# Tuning an antibody Fv against a Terrisporobacter XRE family regulator

The binder covers a patch of helices and flanking loops on an XRE family transcriptional regulator from Terrisporobacter. Aromatic and aliphatic side chains make up much of this surface, with serines and charged residues alongside. The binder is an antibody Fv, whose chains are called VH and VL.

Target sequence: MENLETVKLMSLLNNIDDESNLDDFISNTLDNSKNIRLCEYFEEVFREKNLSKSTVIKNADLDRTYGYEILRGDKKPSRDKILQLCIGGDFTLAETNKALKIGNCGELYPKIMRDSVIIFGINKNLNILRINELLSSYNVALLGYE

Starting Fv: VH: QVQLVQSGAEVKKPGSSVKVSCKASGYTSTILVFHWVRQAPGQGLEWMGWIIVDYDVEQYNEKFKGRVTITADKSTSTAYMELSSLRSEDTAVYYCARVPQGILYWGQGTTVTVSS VL: DIQMTQSPSSLSASVGDRVTITCKASQNIEKNLAWYQQKPGKAPKSLISSASTLQSGVPSRFSGSGSGTDFTLTISSLQPEDFATYFCQQLEFLPTTFGQGTKVEIK

Structure prediction before any mutation:
């Protein structure tokens, strides 16, 4: 998959000829979009989907208190907790992988058995219960049982 | 009690096809997944593929993807594995398996002998 | 594909002996490993899942350990009914793959 922003940035960098031009490039081109926090990303997507935090936490099969701590940014969730929130929030695969990336976790990879089942479940819009039934059927670890 | 009953032993000529059935019975979860595994005489186990019956979606070990077809009939809770263009090295016991509610069950196995 | 290498390929032991079988994966499979027992002419029987979880109905003399690439099945006191071939299976990567087996013979 080609990243057009990366190609453009590489072209600009190749034309820089001294340090002052590099400083200008950093200031003007690499913009400064701050690192979006995972909790901010979740809130953005929930807003777009018109979902409340309480509904998502329930559908994610998360402890209520811990779910709110994650969504406030007070706790750093494990990969599985990010996945549970994404499934509970009806995230697409692209939205889920972006959440994983923001959370500094590995994206879902289809050659890993457990991940391929989770990808299938996300693409079929299955809930946590149905995804866990599939995971059990492949004799791999369930979501929410860590 | 979950049970998996497979079709009987078969003797086949090289170049022909074989279709093995596996019928599940007993109370289980709502999602029906069958795995297929084979074992050549004196050899280890080899995974062939699986099918998710509820969604009619299958995945194959690439080793067999040109020759294996896995299908199912949800109304009878039966899965089928068909292997075509049989060779002598396809002589094996073919097993189906399921993991309902986290408990792995195996069929009794179906012996397929490929000989001229 | 992930290679699963078992050691030894066969062994002879006496009733009451402690038997150890190892399984080595060609890549990190975390704890996604299962152990099976197979007697001649029979379907395999599940012993252990997730590297160390003993299956229901399996005697407590069986245990599993390991993570990553190195895994061990132990029979603490071998019984006559434990004469069988034992297989490991990795469930981390597609396609799921099995070790070549370890035949345990009673002297």
């Amino acid at each position: 998959m080609e990243n057009l922003e990366t190609v453009k940035l590489m072209s600009l960098l190749n034309n820089i000829d001294d340090e002052s031009n590099l400083d200008d490039f950093i200031s003007n081109t690499l913009d400064n979009s701050k690192n979006i926090r995972l909790c901010e990303y979740f809130e953005e997507v929930f807003r777009e989907k018109n979902l409340s935090k309480s509904t998502v936490i329930k559908n994610a099969d998360l402890d209520r208190t811990y779910g709110y701590e994650i969504l406030r940014g007070d706790k750093k969730p494990s990969r599985d907790k990010i996945l549970q929130l994404c499934i509970g929030g009806d995230f697409t695969l692209a939205e889920t992988n972006k959440a994983l990336k923001i959370g500094n976790c590995g994206e879902l990879y289809p050659k890993i058995m457990r991940d391929s089942v989770i990808i299938f479940g996300i693409n079929k819009n299955l809930n946590i219960l149905r995804i866990n039934e599939l995971l059990s059927s492949y004799n791999v670890a369930l979501l929410g049982y860590e | 009690q979950v049970q998996l009953v497979q079709s009987g032993a078969e003797v086949k000529k090289p170049g022909s096809s074989v279709k093995v059935s596996c019928k599940a019975s007993g109370y289980t979860s709502t999602i029906l997944v069958f795995h297929w595994v084979r074992q050549a005489p004196g050899q280890g186990l080899e995974w062939m593929g699986w099918i998710i019956v509820d969604y009619d979606v299958e995945q194959y070990n690439e080793k067999f993807k040109g020759r294996v077809t896995i299908t199912a009939d949800k109304s009878t809770s039966t899965a089928y594995m068909e292997l075509s263009s049989l060779r002598s090295e396809d002589t094996a016991v073919y097993y189906c398996a399921r993991v309902p509610q986290g408990i792995l069950y195996w069929g009794q196995g179906t012996t397929v002998t490929v000989s001229s | 594909d992930i290679q699963m290498t078992q050691s030894p390929s066969s062994l002879s032991a006496s009733v009451g002996d402690r038997v150890t079988i190892t399984c080595k994966a060609s890549q990190n499979i975390e704890k996604n490993l299962a152990w099976y027992q197979q007697k001649p002419g029979k379907a395999p029987k599940s012993l252990i899942s997730s590297a160390s979880t003993l299956q229901s109905g399996v005697p407590s003399r069986f245990s599993g350990s390991g993570s990553g690439t190195d895994f061990t099945l132990t029979i603490s006191s071998l019984q006559p009914e434990d004469f069988a071939t034992y297989f490991c299976q990795q469930l981390e990567f597609l396609p799921t793959t099995f070790g070549q087996g370890t035949k345990v013979e009673i002297k």

Numbering runs sequentially along each chain and follows no antibody scheme. At the start, VH covers the target's helical residues Phe120, Glu133, Leu134, Ser137 and Tyr138, while CDR-L3 of VL lies along target Lys111, Ile112 and Met113. All structures and outcomes here come from computation, and none from experiment. Each candidate is built on and compared with the baseline, the best design so far.

## 1. VH Ile31Leu/Tyr55Leu

VH Ile31, in CDR-H1, rests against target Glu133 and Leu134. VH Tyr55, in CDR-H2, meets target Phe120 and Leu126. Binding after Ile31Leu/Tyr55Leu is predicted to be worse than that of the baseline.

The candidate has no reliable placement on the target, so its contacts cannot be read. Leucine keeps both sites hydrophobic, but it moves the branch point at 31 and removes the ring at 55. Either change of shape could spoil the fit.

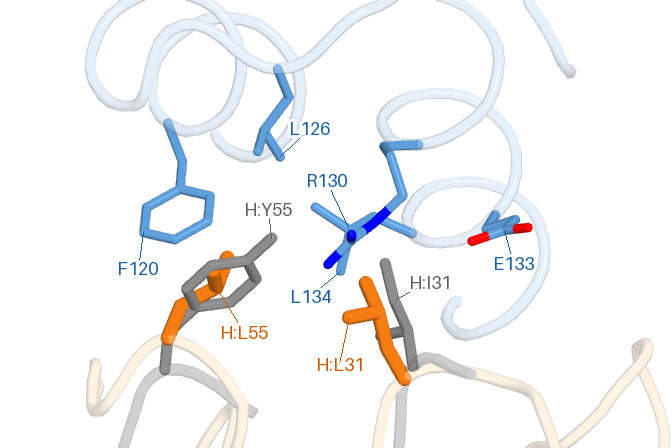
VH Ile31Leu/Tyr55Leu beside target Phe120, Leu126, Arg130, Glu133 and Leu134, with old side chains gray, new ones orange and target residues blue. Here and below, any dashes link polar atoms that lie close in one sampled model; the text follows the consensus of the predictions, so the two can differ.

## 2. VH Thr30Lys and VL Phe93Lys

VH Thr30 hydrogen-bonds to target Arg130 and Glu133, and VL Phe93 leans on target Ile112. For this pair of lysines, predicted binding suffers.

The modelled arrangement is again uncertain. Lysine at 30 might pair with Glu133, but it also brings positive charge near Arg130. At 93 it replaces a ring next to a hydrophobic side chain. Both are plausible costs, and this candidate cannot separate them.

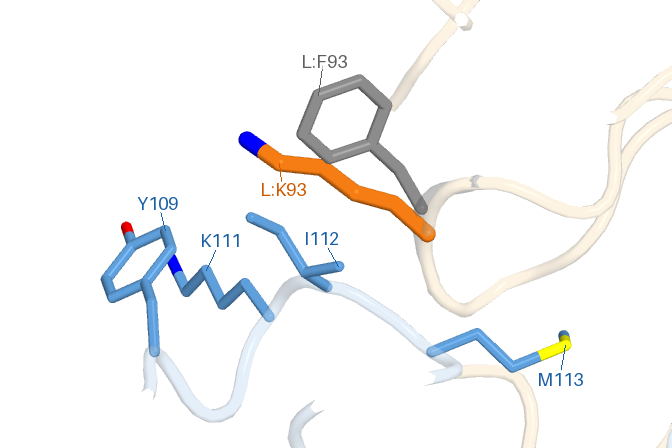
VL Phe93Lys, with the variant laid onto the earlier design's pose, near target Tyr109, Lys111, Ile112 and Met113.

## 3. VH Ile31Glu and VL Phe93Ser

VH Ile31 contacts target Glu133 and Leu134, while VL Phe93 covers target Ile112. Introduced into the binder, Ile31Glu/Phe93Ser compromises the predicted affinity.

No trustworthy pose emerges. Both mutations take away hydrophobic surface, and the new glutamate may also be repelled by target Glu133.

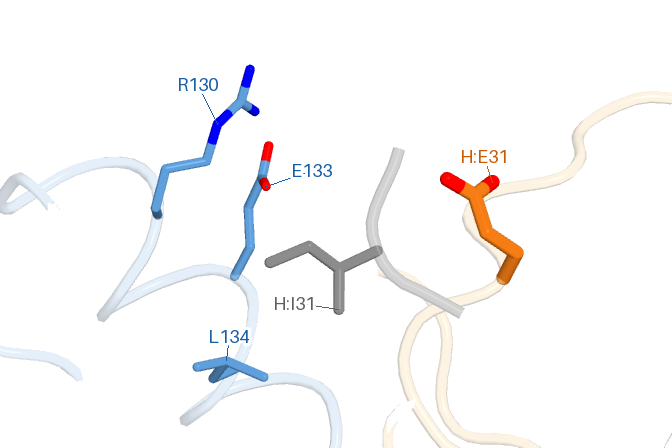
VH Ile31Glu, with the variant laid onto the earlier design's pose, near target Arg130, Glu133 and Leu134.

## 4. VH Tyr55Leu and VL Glu92Phe

VH Tyr55 sits against target Phe120 and Leu126. VL Glu92 forms a backbone-to-backbone hydrogen bond with target Met113. With Tyr55Leu/Glu92Phe, modelled binding weakens.

The complex is too uncertain to show new contacts. Phenylalanine could in principle keep the backbone bond. Tyr55Leu is shared with candidate 1, which casts suspicion on losing that ring, although it is not tested alone.

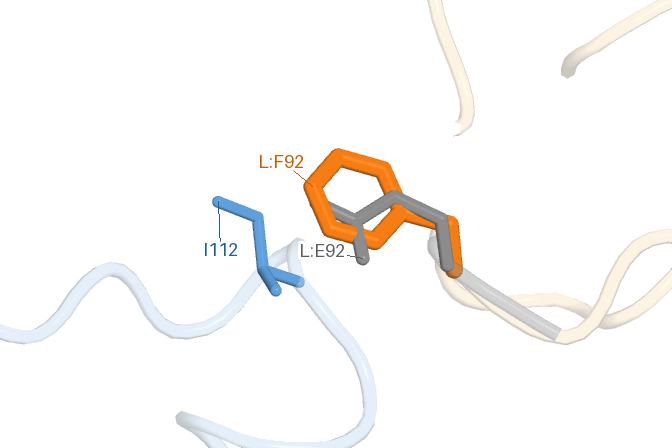
VL Glu92Phe beside target Ile112.

## 5. VH Ile31Leu/Val33Ile

Both positions are in CDR-H1, with VH Ile31 against target Glu133 and Leu134, and VH Val33 against target Ser137 and Tyr138. Note on Ile31Leu/Val33Ile: computed binding goes down.

Even these conservative mutations leave the placement unresolved. The loop may fit the helix too closely to accept a shifted branch or an extra carbon, but there are no contacts to confirm this.

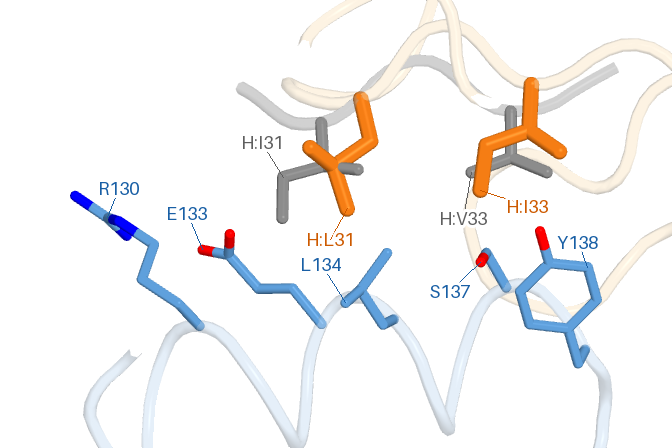
VH Ile31Leu/Val33Ile beside target Arg130, Glu133, Leu134, Ser137 and Tyr138.

## 6. VH Thr30Ser and VL Glu92Tyr

VH Thr30 hydrogen-bonds to target Arg130 and Glu133, and VL Glu92 holds target Met113 through the backbone. Binding after Thr30Ser/Glu92Tyr is predicted to be far better than that of the baseline, and both mutations are carried forward.

VH Ser30 keeps the bond to Glu133, though not to Arg130. VL Tyr92 preserves the backbone bond and adds side-chain contact with target Ile112, while VL Leu91 eases away from Met113. Covering Ile112 with a ring is an attractive explanation, but the serine may contribute too. Since an aromatic residue fits at 92, Tyr55Leu looks the likelier liability in candidate 4.

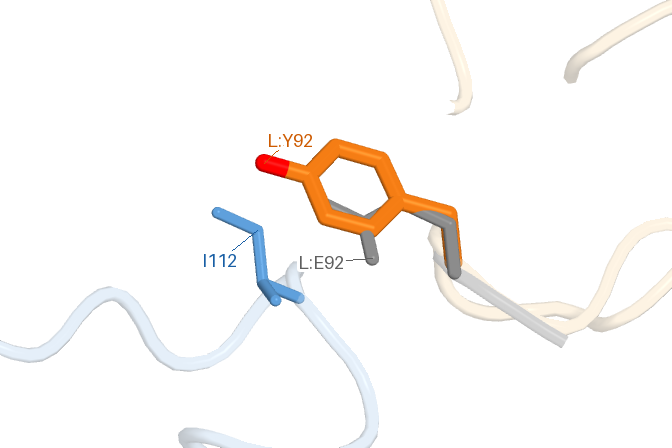
VL Glu92Tyr beside target Ile112.

## 7. VL Leu91Met/Tyr92Trp

VL Leu91 only grazes target Met113, Tyr138, Asn139 and Val140. VL Tyr92 contacts target Ile112 and bonds to the Met113 backbone. On this double mutation, predicted binding suffers, and the baseline stays.

VL Met91 reaches Met113 and Asn139, VL Trp92 keeps the tyrosine's interactions, and VH Val99 gains contact with target Ser136. These contacts do not explain the decline.

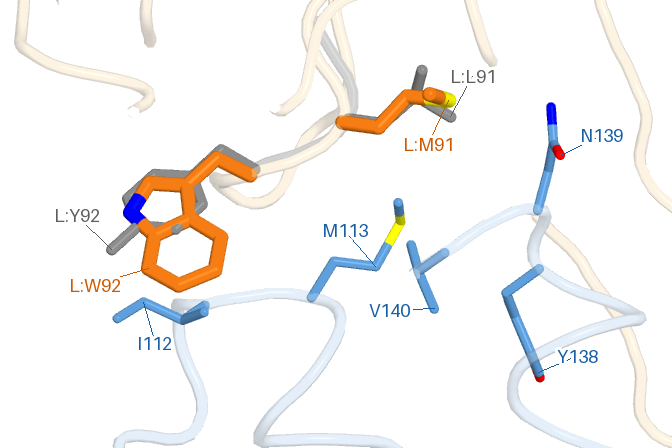
VL Leu91Met/Tyr92Trp beside target Ile112, Met113, Tyr138, Asn139 and Val140.

## 8. VL Phe93Ile/Leu94Lys

VL Phe93 touches target Ile112. VL Leu94 lies against target Met113 and shares a backbone hydrogen bond with target Lys111. Introduced into the binder, Phe93Ile/Leu94Lys conserves the predicted affinity, and the baseline is retained.

VL Ile93 still meets Ile112. VL Lys94 keeps the leucine's interactions and adds a hydrogen bond to the backbone of target Pro110; its long aliphatic stem probably stands in for leucine. However, VH Trp50 and VL Thr96 lose contact with Met113, and Trp50 loses its hydrogen bond to target Tyr138. Gains and losses may cancel.

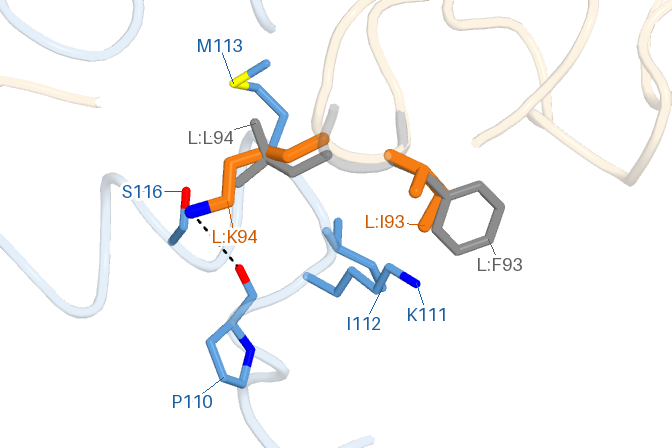
VL Phe93Ile/Leu94Lys beside target Pro110, Lys111, Ile112, Met113 and Ser116.

## 9. VL Phe93Tyr/Thr96Asp

VL Phe93 rests on target Ile112, and VL Thr96 on target Met113. With Phe93Tyr/Thr96Asp, modelled binding weakens sharply, and neither mutation is kept.

VL Tyr93 maintains the Ile112 contact, but VL Asp96 hardly reaches Met113. VH Trp50 loses its Met113 contact and its bond to target Tyr138, and VH Ile52 slips off Tyr138. Candidate 8 tolerates similar Trp50 losses, so the likelier cause is the cost of placing a carboxylate beside hydrophobic Met113. The tyrosine's share remains unknown.

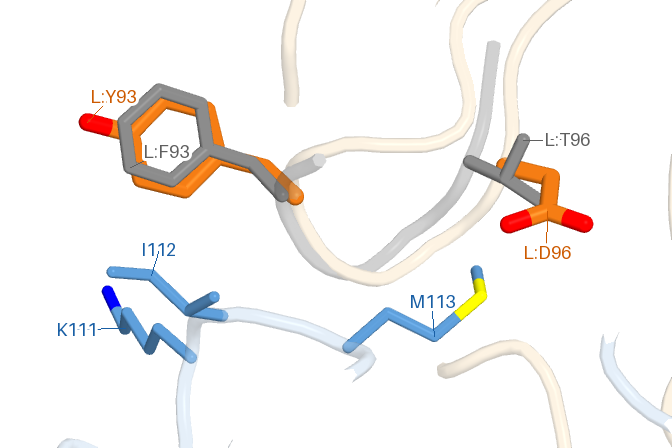
VL Phe93Tyr/Thr96Asp beside target Lys111, Ile112 and Met113.

## 10. VL Phe93Trp

The baseline's VL Phe93 contacts target Ile112. Note on Phe93Trp: computed binding goes up, and this candidate becomes the baseline.

VL Trp93 spans both Ile112 and target Tyr109, and VL Leu91 regains contact with target Met113. Here the gain belongs to a single mutation. The broader indole probably covers more of the target loop, consistent with hydrophobic residues holding Ile112 at this position and with the poorer predictions for candidates carrying lysine or serine.

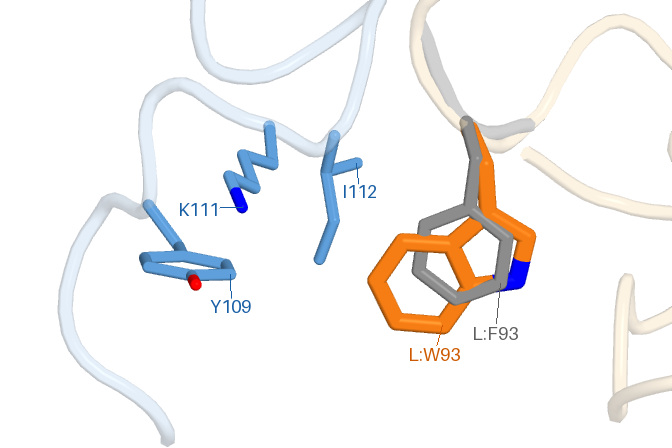
VL Phe93Trp, with the old binder laid onto the new pose, near target Tyr109, Lys111 and Ile112.

## 11. VH Trp50Phe/Gly102Phe

VH Trp50 contacts target Met113 and Tyr138 and hydrogen-bonds to the latter. VH Gly102, in CDR-H3, bonds through its backbone to target Ser136. Binding after Trp50Phe/Gly102Phe is predicted to be far worse than that of the baseline, which stays in place.

VH Phe50 retains Tyr138 contact, but it lacks the indole NH and no longer reaches Met113. VH Phe102 touches Ser136 and target Leu142 without the backbone bond. VH Ile52 also loses Tyr138, and VL Leu91 loses Met113. A loosened center is a plausible cause, though either mutation could be responsible.

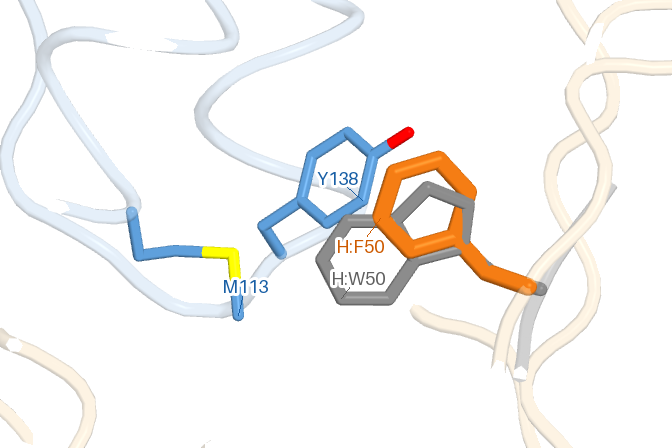
VH Trp50Phe beside target Met113 and Tyr138.

## 12. VH Leu104Asn and VL Leu91Trp

VH Leu104 makes no consistent contact with the target, while VL Leu91 touches target Met113. For Leu104Asn/Leu91Trp, predicted binding improves, and both mutations enter the baseline.

VL Trp91 lies against target Tyr138 and Asn139, and VH Asn104 just brushes Asn139. The gain comes despite VH Ile52 losing Tyr138 and VH Gly102 losing its bond to target Ser136. The indole may fill the space beside Tyr138 better than leucine or methionine does, but its effect is not separated from that of Asn104.

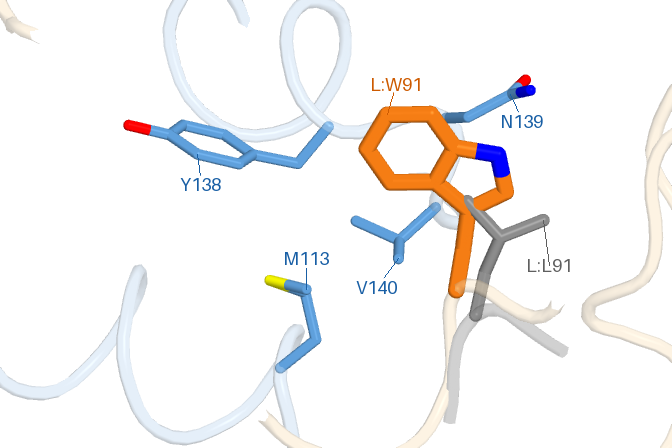
VL Leu91Trp beside target Met113, Tyr138, Asn139 and Val140.

## 13. VH Gly102Met

VH Gly102 now only skims target Ser136 and Asn139. Introduced into the binder, Gly102Met leaves the predicted affinity about the same, and it is not carried forward.

VH Met102 forms a backbone-to-backbone bond with Ser136 and contacts Ser136, Val140, Ala141 and Leu142 of the target. These additions bring no clear benefit, perhaps because ordering a flexible side chain offsets them. The position does accept some bulk, which points tentatively to Trp50Phe in candidate 11.

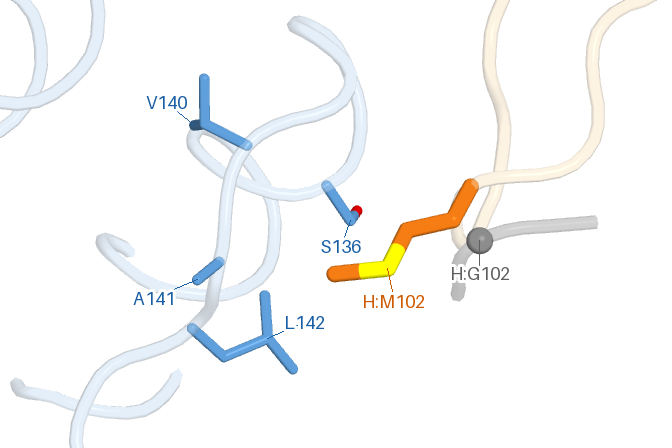
VH Gly102Met beside target Ser136, Val140, Ala141 and Leu142.

## 14. VL Asn32Gly/Ser49Ala

VL Asn32, in CDR-L1, lightly touches target Asn139 and Val140. The framework residue VL Ser49 grazes Asn139. With Asn32Gly/Ser49Ala, modelled binding holds steady, and the baseline is unchanged.

VL Gly32 has no lasting target contact, VL Ala49 still grazes Asn139, and VL Trp93 picks up target Lys111. These peripheral side chains probably contribute little.

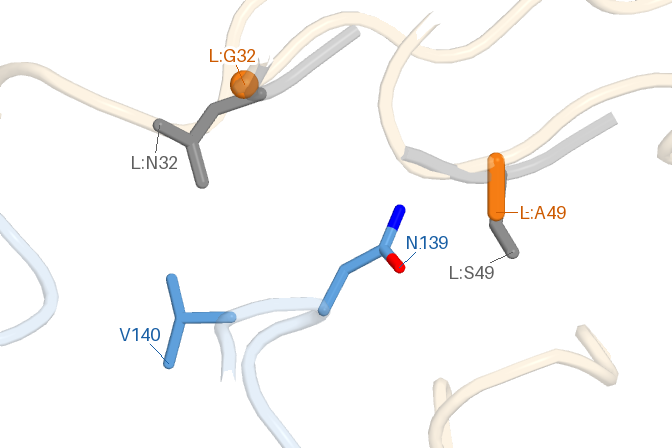
VL Asn32Gly/Ser49Ala beside target Asn139 and Val140.

## The resulting Fv

The best design overall is candidate 12, carrying VH Thr30Ser/Leu104Asn and VL Leu91Trp/Glu92Tyr/Phe93Trp. It is predicted to bind far better than the starting Fv, and its interface is modelled with confidence. In this model, VH Ser30 bonds to both target Arg130 and Glu133. VL Trp93 rests on target Ile112 without the Tyr109 contact seen earlier.

Final Fv: VH: QVQLVQSGAEVKKPGSSVKVSCKASGYTSSILVFHWVRQAPGQGLEWMGWIIVDYDVEQYNEKFKGRVTITADKSTSTAYMELSSLRSEDTAVYYCARVPQGINYWGQGTTVTVSS VL: DIQMTQSPSSLSASVGDRVTITCKASQNIEKNLAWYQQKPGKAPKSLISSASTLQSGVPSRFSGSGSGTDFTLTISSLQPEDFATYFCQQWYWLPTTFGQGTKVEIK

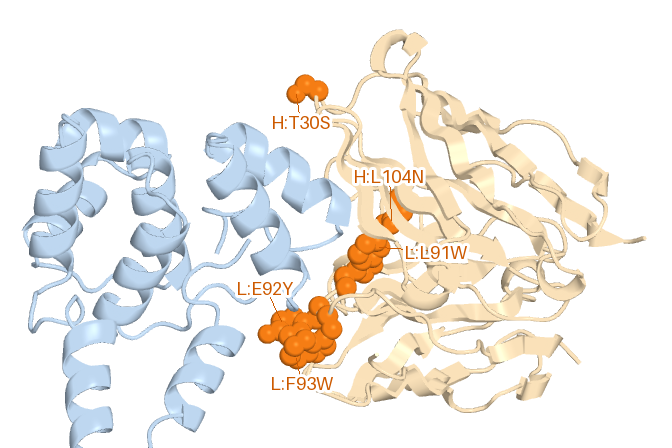
The whole final complex, with the target pale blue, the binder pale orange and side chains that differ from the start shown as orange spheres.

## What this target wants from a binder

The predictions favor an aromatic CDR-L3: VL Trp91 against target Tyr138 and Asn139, with VL Tyr92 and Trp93 over target Ile112. Only Trp93 is supported by a single mutation. The backbone bonds from VL 92 and 94 to target Met113 and Lys111 persist across several side chains, and an uncharged VL Thr96 suits Met113.

On VH, the predictions favor a small hydroxyl residue at 30 for target Arg130 and Glu133, and the original Ile31, Val33 and His35 along that helix. They also favor Trp50 at target Met113 and Tyr138, with Ile52, Tyr55 and Val57 around target Phe120.

Changes to avoid, all inferred from paired mutations, are charge at VH 30, VH 31 or VL 96, lysine or serine at VL 93, reshaping VH 31 or 33, and shrinking the rings at VH 50 or 55. Added contact alone is no guarantee: VH Met102 brings no clear predicted gain, and VL Met91 with Trp92 is predicted to weaken binding.